The target is a DUF6438 domain-containing protein from Mucilaginibacter.

Target sequence: MFFTILFFLAACNKQSGRNNEITKIEIATGGCFGPCQSTVVSIDSSLSYKYWGGGLSFILPSDTGKKEKLLGYYSAKISRAFWDTLNMKLEHISYKHLDTIYQHSVDDQSLEVFIHYGNKVKRIKAQSASLPDGVGEVLYYIIRSYKIVKPKPTRDTFRFESVQRPFPAPDVRGIRFPPPTKMETGE

Starting binder sequence: SKLAHYRFMYRMYNRRYSIIYYKALEHGADEQVRLQLLHNLRQYQKYNALYRKELKEWRRRNQ

All structures and effects on binding described here are computed predictions, not laboratory measurements.

## Mutant 1

What happens when the binder takes Arg11Tyr in helix 1, with Leu37Ala and Arg42Lys in helix 2?

Result: Binding is predicted to diminish, so the starting design remains the parent sequence. There, Arg11 rests on target Met183, Leu37 covers target Phe177, and Arg42 grazes target Val106 and Asp107. The mutant cannot be placed reliably, though alanine plausibly leaves the phenyl ring less covered.

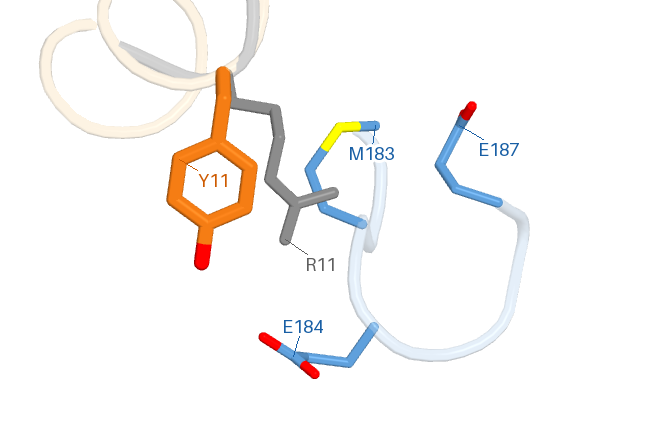
Arg11Tyr is overlaid on the parent pose, with the old side chain gray, the new one orange, and target Met183, Glu184 and Glu187 blue. Each close-up shows one of several predicted models, with close polar atoms joined by dashes; a bond that most other predictions lack is treated as absent in the text.

## Mutant 2

How about Asn14His in helix 1 and Gln36Ala in helix 2?

Result: Predicted binding is essentially unchanged, and neither change is kept. Histidine preserves asparagine's hydrogen bond to the target's Thr181 backbone and its contact with target Met183, while alanine still reaches target Phe58. Both replacements seem to do the old jobs.

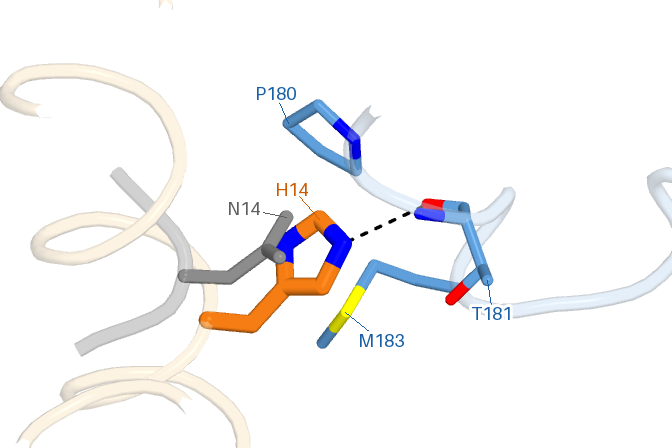
Asn14His is shown beside target Pro180, Thr181 and Met183.

## Mutant 3

What follows from two smaller side chains, Asn14Ser and Leu38Val?

Result: The pair is predicted to diminish binding and is dropped. Leu38, in helix 2, lies against target Ile175 and Phe177. Valine may fall short of them, and serine may miss Asn14's hydrogen bond, but no dependable structure shows this.

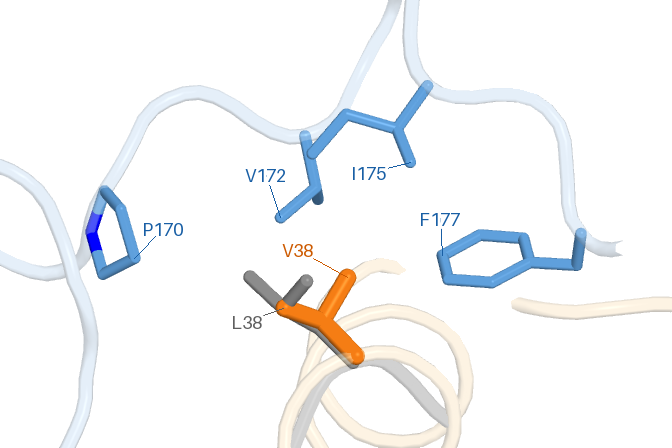
Leu38Val is laid onto the parent pose among target Pro170, Val172, Ile175 and Phe177.

## Mutant 4

What do Met12Arg in helix 1 and Leu35Trp and Arg52Leu in helix 2 do together?

Result: They are predicted to boost binding, and this mutant becomes the parent sequence. The binder shifts. Leu35 touched target Phe33, Ala169, Pro170 and Val172, whereas Trp35 meets target Trp52, Gly55 and Val172. Its broad ring may suit the backbone that glycine leaves accessible.

Arg12 reaches target Phe33, where methionine had no steady partner, and position 52 still has none. Binder Tyr13 and Gln32 also gain contacts, so the benefit may lie in the whole rearrangement.

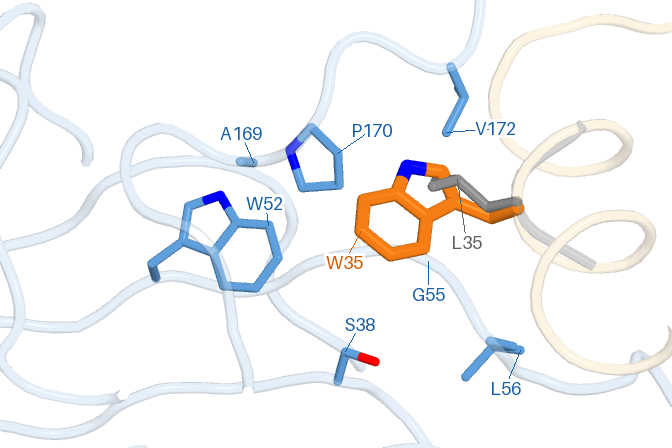
Leu35Trp appears near target Trp52, Gly55 and Val172, with the old binder laid onto the new pose.

## Mutant 5

Where do Asn14Lys and, in helix 2, His39Phe lead?

Result: Predicted binding diminishes, and the parent sequence stands. His39 sits against target Gly31, Cys32 and Ser57 and hydrogen-bonds to that cysteine's backbone. Phenylalanine's ring cannot make this bond, and lysine may disturb Asn14's, although the mutant's placement is uncertain.

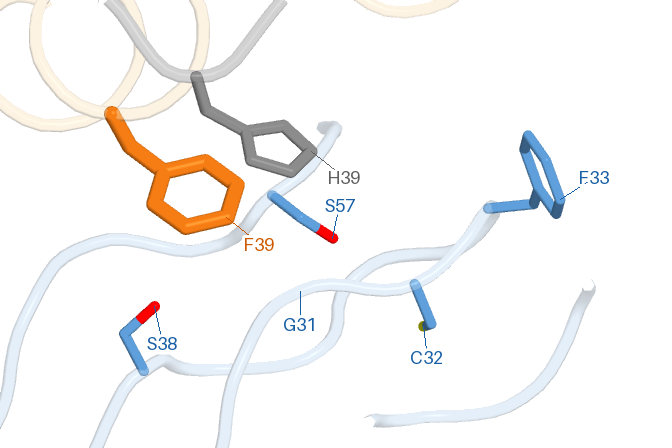
His39Phe is shown with target Gly31, Cys32, Phe33 and Ser57.

## Mutant 6

What should we expect from Tyr47His and Tyr51Asn, late in helix 2?

Result: Binding is predicted to diminish sharply, so both are discarded. Tyr47 only brushes target Val106 and Asp107, Tyr51 has no steady partner, and the mutant finds no clear pose. The contacts do not explain this loss.

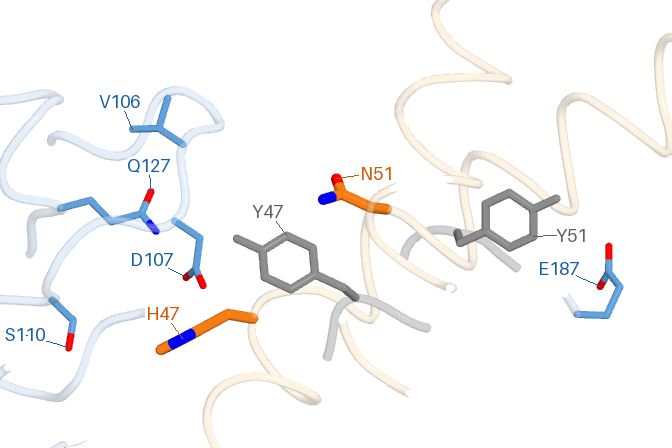
Tyr47His and Tyr51Asn are overlaid on the parent pose with target Val106, Asp107 and Glu187.

## Mutant 7

How does the binder respond to Tyr21Pro in helix 1 and Leu41Met in helix 2?

Result: These changes are predicted to diminish binding greatly and are not kept. Tyr21 spans target Phe177 through Pro180, and Leu41 touches target Pro178. No reliable complex emerges. Aromatic rings stack well on prolines, so losing tyrosine probably hurts, and the new proline may also distort helix 1.

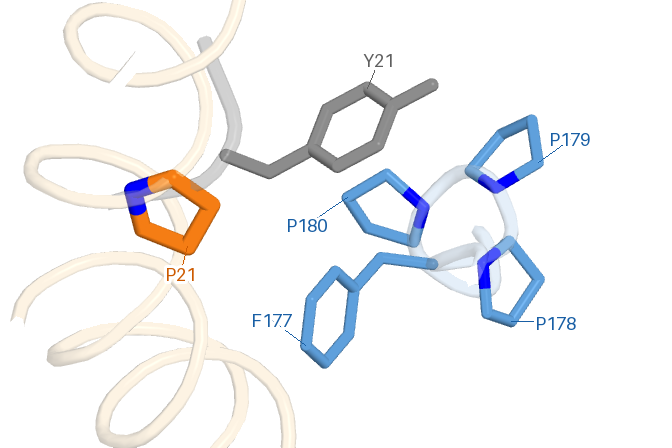
Tyr21Pro is placed on the parent pose beside target Phe177, Pro178, Pro179 and Pro180.

## Mutant 8

What if Asn14Lys and His39Phe return, joined by Gln32Asp in helix 2?

Result: The trio is predicted to boost binding and enters the parent sequence. Phe39 keeps histidine's neighbors without its hydrogen bond. Lys14 gives up the bond to target Thr181 and touches target Met183 and Thr185. Asp32 loses glutamine's packing and its bond to the target's Leu56 backbone, only skimming target Ile59 and Lys69.

Yet Gln32Asp alone separates this mutant from mutant 5, so it makes the difference in this setting. Attraction to the positive charge of target Lys69 is a plausible reason.

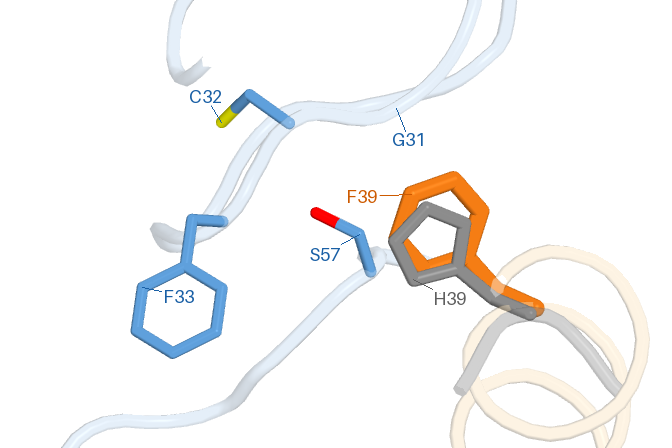
His39Phe is seen against target Gly31, Cys32, Phe33 and Ser57.

## Mutant 9

What comes of Arg34Tyr, Phe39Asn and Tyr44Met, all in helix 2?

Result: Modelled binding diminishes steeply, and none is retained. Tyr34 still touches target Val172 and Phe177 but lacks arginine's hydrogen bonds to the target backbone at Val172, Arg173 and Ile175. Asn39 loses phenylalanine's packing, and Met44 loses tyrosine's bond to the target's Glu184 backbone. Any of these losses could contribute.

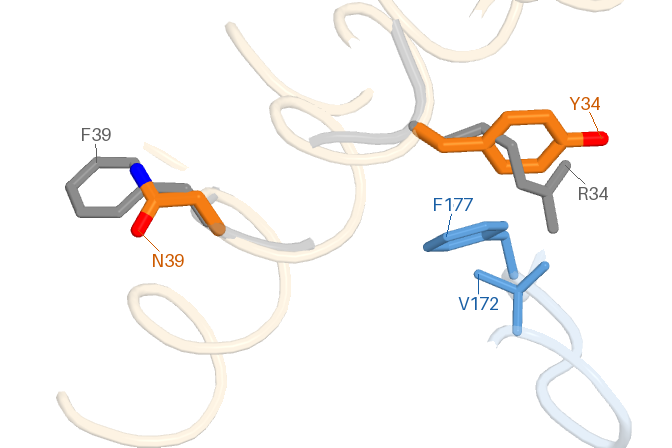
Arg34Tyr and Phe39Asn appear with target Val172 and Phe177, the old binder laid onto the new pose.

## Mutant 10

How do two leucines in helix 1, Arg16Leu and Tyr22Leu, fare?

Result: They are predicted to diminish binding severely and are set aside. Leu16 stays against target Phe33 and Phe58 but cannot reproduce arginine's hydrogen bond to the former's backbone. Leu22 loses tyrosine's contact with target Pro180. Hydrophobicity alone seems insufficient for this pair of positions.

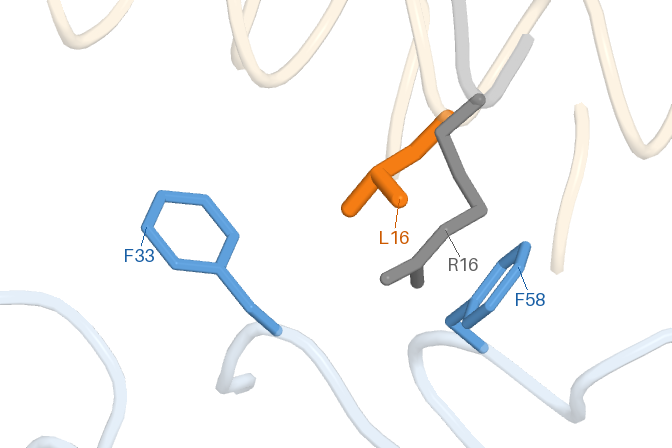
Arg16Leu is shown beside target Phe33 and Phe58.

## Mutant 11

What is the effect of Tyr21Leu with Gln36Trp?

Result: Expected binding is greatly diminished, leaving the parent sequence in place. Leucine removes the ring lying along the target's prolines. Gln36 touches target Phe58 and Ile59 and bonds to the latter's backbone, where tryptophan may be too bulky. Without a trustworthy pose, both explanations remain tentative.

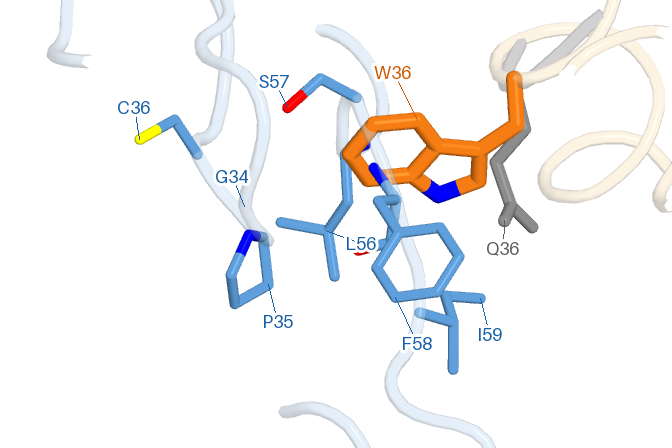
Gln36Trp is overlaid on the parent pose near target Ser57, Phe58 and Ile59.

## Mutant 12

And Tyr17Leu in helix 1, paired with Leu52Tyr?

Result: This pair is predicted to diminish binding heavily and is dropped. Tyr17 contacts target Phe177, Pro180 and Met183 and hydrogen-bonds to the target's Pro178 backbone, while Leu52 now touches target Gly186. The mutant's arrangement is unresolved, but leucine offers neither tyrosine's ring nor its hydroxyl.

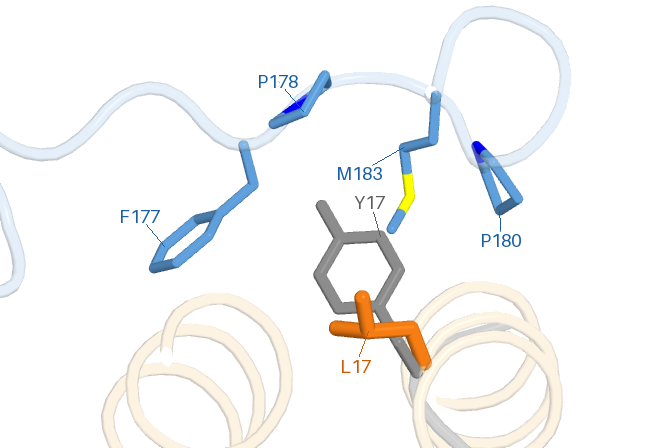
Tyr17Leu is laid onto the parent pose among target Phe177, Pro178, Pro180 and Met183.

## Mutant 13

Which way do Tyr17Trp and Trp35Asn move the prediction?

Result: Computed binding diminishes sharply, so the parent sequence stays. No convincing pose forms. Asparagine probably cannot cover Trp35's patch of target Trp52, Gly54, Gly55 and Val172, and tryptophan at 17 may not match tyrosine's hydrogen-bond geometry.

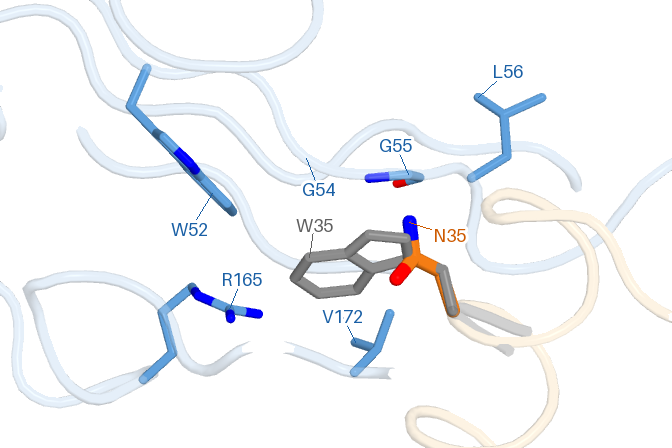
Trp35Asn is superimposed on the parent pose by target Trp52, Gly54, Gly55 and Val172.

## Mutant 14

What happens with Arg11Trp in helix 1 and Glu31Ile in helix 2?

Result: The changes are predicted to boost binding, and both join the parent sequence. Arg11 has no steady contact by this stage, whereas Trp11 lies on target Met183. Ile31 settles against target Val172, which glutamate only grazed. Both swap a charge for a nonpolar surface beside a nonpolar partner, which likely helps. Binder Lys14 also gains a hydrogen bond to the target's Thr181 backbone.

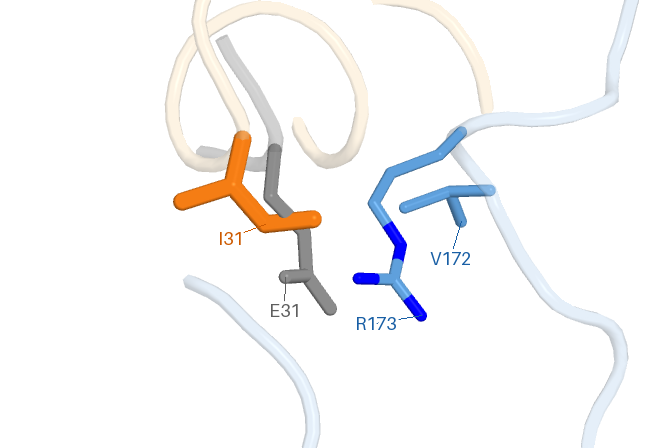
Glu31Ile is shown next to target Val172 and Arg173.

## Mutant 15

What about Arg12Lys and Arg16Glu in helix 1?

Result: Binding is predicted to diminish greatly, and both arginines stay. Each touches target Phe33, with Arg12 also forming a salt bridge to target Asp107. Lysine keeps that positive charge, but glutamate reverses Arg16's and cannot donate its hydrogen bond to the target backbone. Glutamate seems the likelier cause, though the mutant has no settled pose.

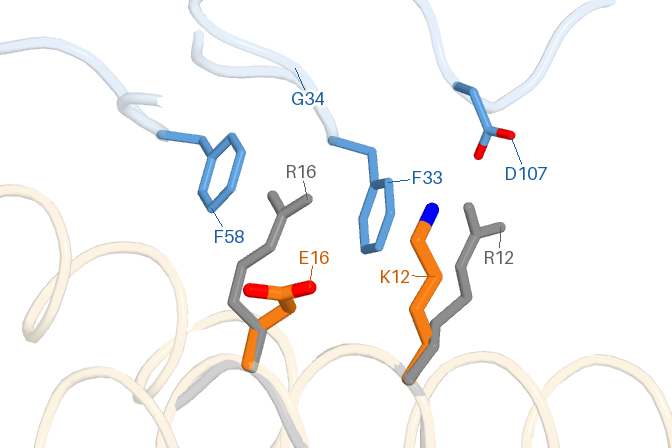
Arg16Glu and Arg12Lys are overlaid on the parent pose with target Phe33, Phe58 and Asp107.

## Mutant 16

What if Arg12Met, Lys14Asn and Phe39His restore three starting residues?

Result: The reversal is predicted to diminish binding and is not adopted. His39 regains its bond to the target's Cys32 backbone, and Asn14 keeps the one to target Thr181. Met12 still touches target Phe33 but loses the salt bridge to target Asp107, a cost that may outweigh the recovered bond.

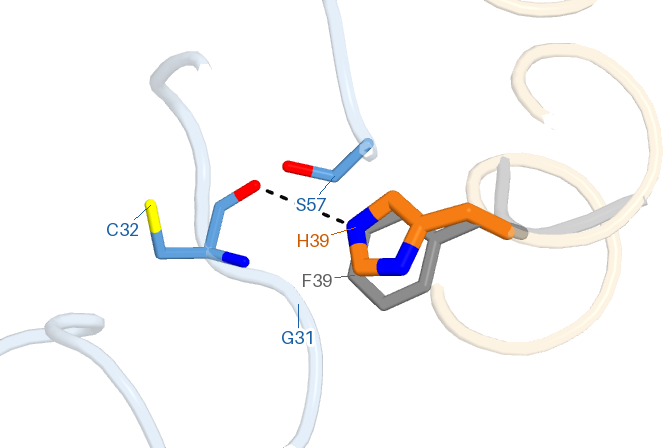
Phe39His is shown with target Gly31, Cys32 and Ser57.

## Mutant 17

How do Lys14Met and Tyr17Trp work out?

Result: Predicted binding is much diminished, and neither carries forward. In the parent sequence, Lys14 and Tyr17 hydrogen-bond to the target backbone at Thr181 and Pro178, respectively. Methionine cannot replace the first bond, and tryptophan may misplace the second, but the mutant's contacts are uncertain.

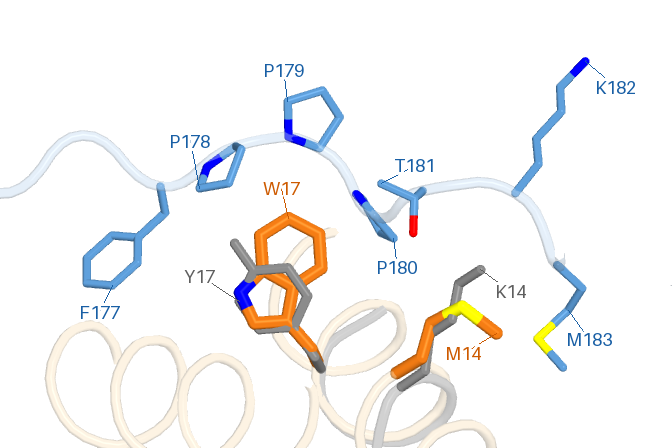
Lys14Met and Tyr17Trp are laid onto the parent pose along target Phe177 through Met183.

## Mutant 18

What does exchanging residue types through Tyr21Leu and Leu37Tyr do?

Result: It is predicted to diminish binding steeply, and the parent sequence holds. Tyr21 covers target Pro178, Pro179 and Pro180, while Leu37 meets target Phe177. No secure placement results, suggesting that a ring at 37 either crowds its site or cannot compensate for the one lost at 21.

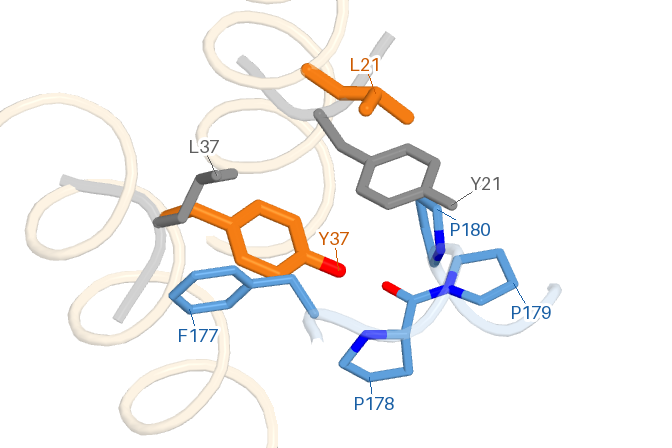
Tyr21Leu and Leu37Tyr are overlaid on the parent pose beside target Phe177 through Pro180.

## What this target wants

Mutant 14 is the best design overall, with predicted binding far above the start. It carries Arg11Trp, Met12Arg, Asn14Lys, Glu31Ile, Gln32Asp, Leu35Trp, His39Phe and Arg52Leu.

Final binder sequence: SKLAHYRFMYWRYKRRYSIIYYKALEHGADIDVRWQLLFNLRQYQKYNALYLKELKEWRRRNQ

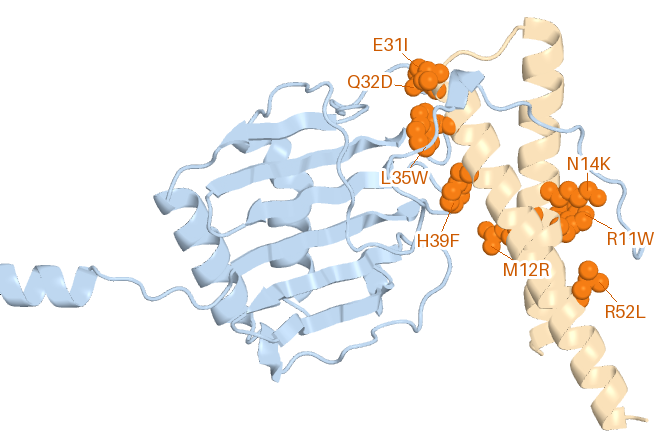
The final complex shows the target in pale blue and the binder in pale orange, with side chains that differ from the start as orange spheres.

Because changes came in groups, most single-position preferences are inferences. Along the target's Phe177 to Met183 stretch, the predictions favor binder tyrosines at 17, 21 and 22, tryptophan at 11, and leucines at 37, 38 and 41. They also favor binder Trp35 and Phe39 against glycine-containing patches, and Ile31 beside target Val172.

Among polar residues, they favor binder Lys14, Arg16, Arg34 and Gln36 for hydrogen bonds to the target backbone, with Arg12 opposite target Asp107 and Asp32 opposite target Lys69. They disfavor proline within helix 1, a negative charge at 16, a bulky ring at 36, and small polar side chains at 35 or 39. They also disfavor replacing the binder's tyrosines at 17 and 21, or even the pair at 47 and 51 that scarcely meets the target.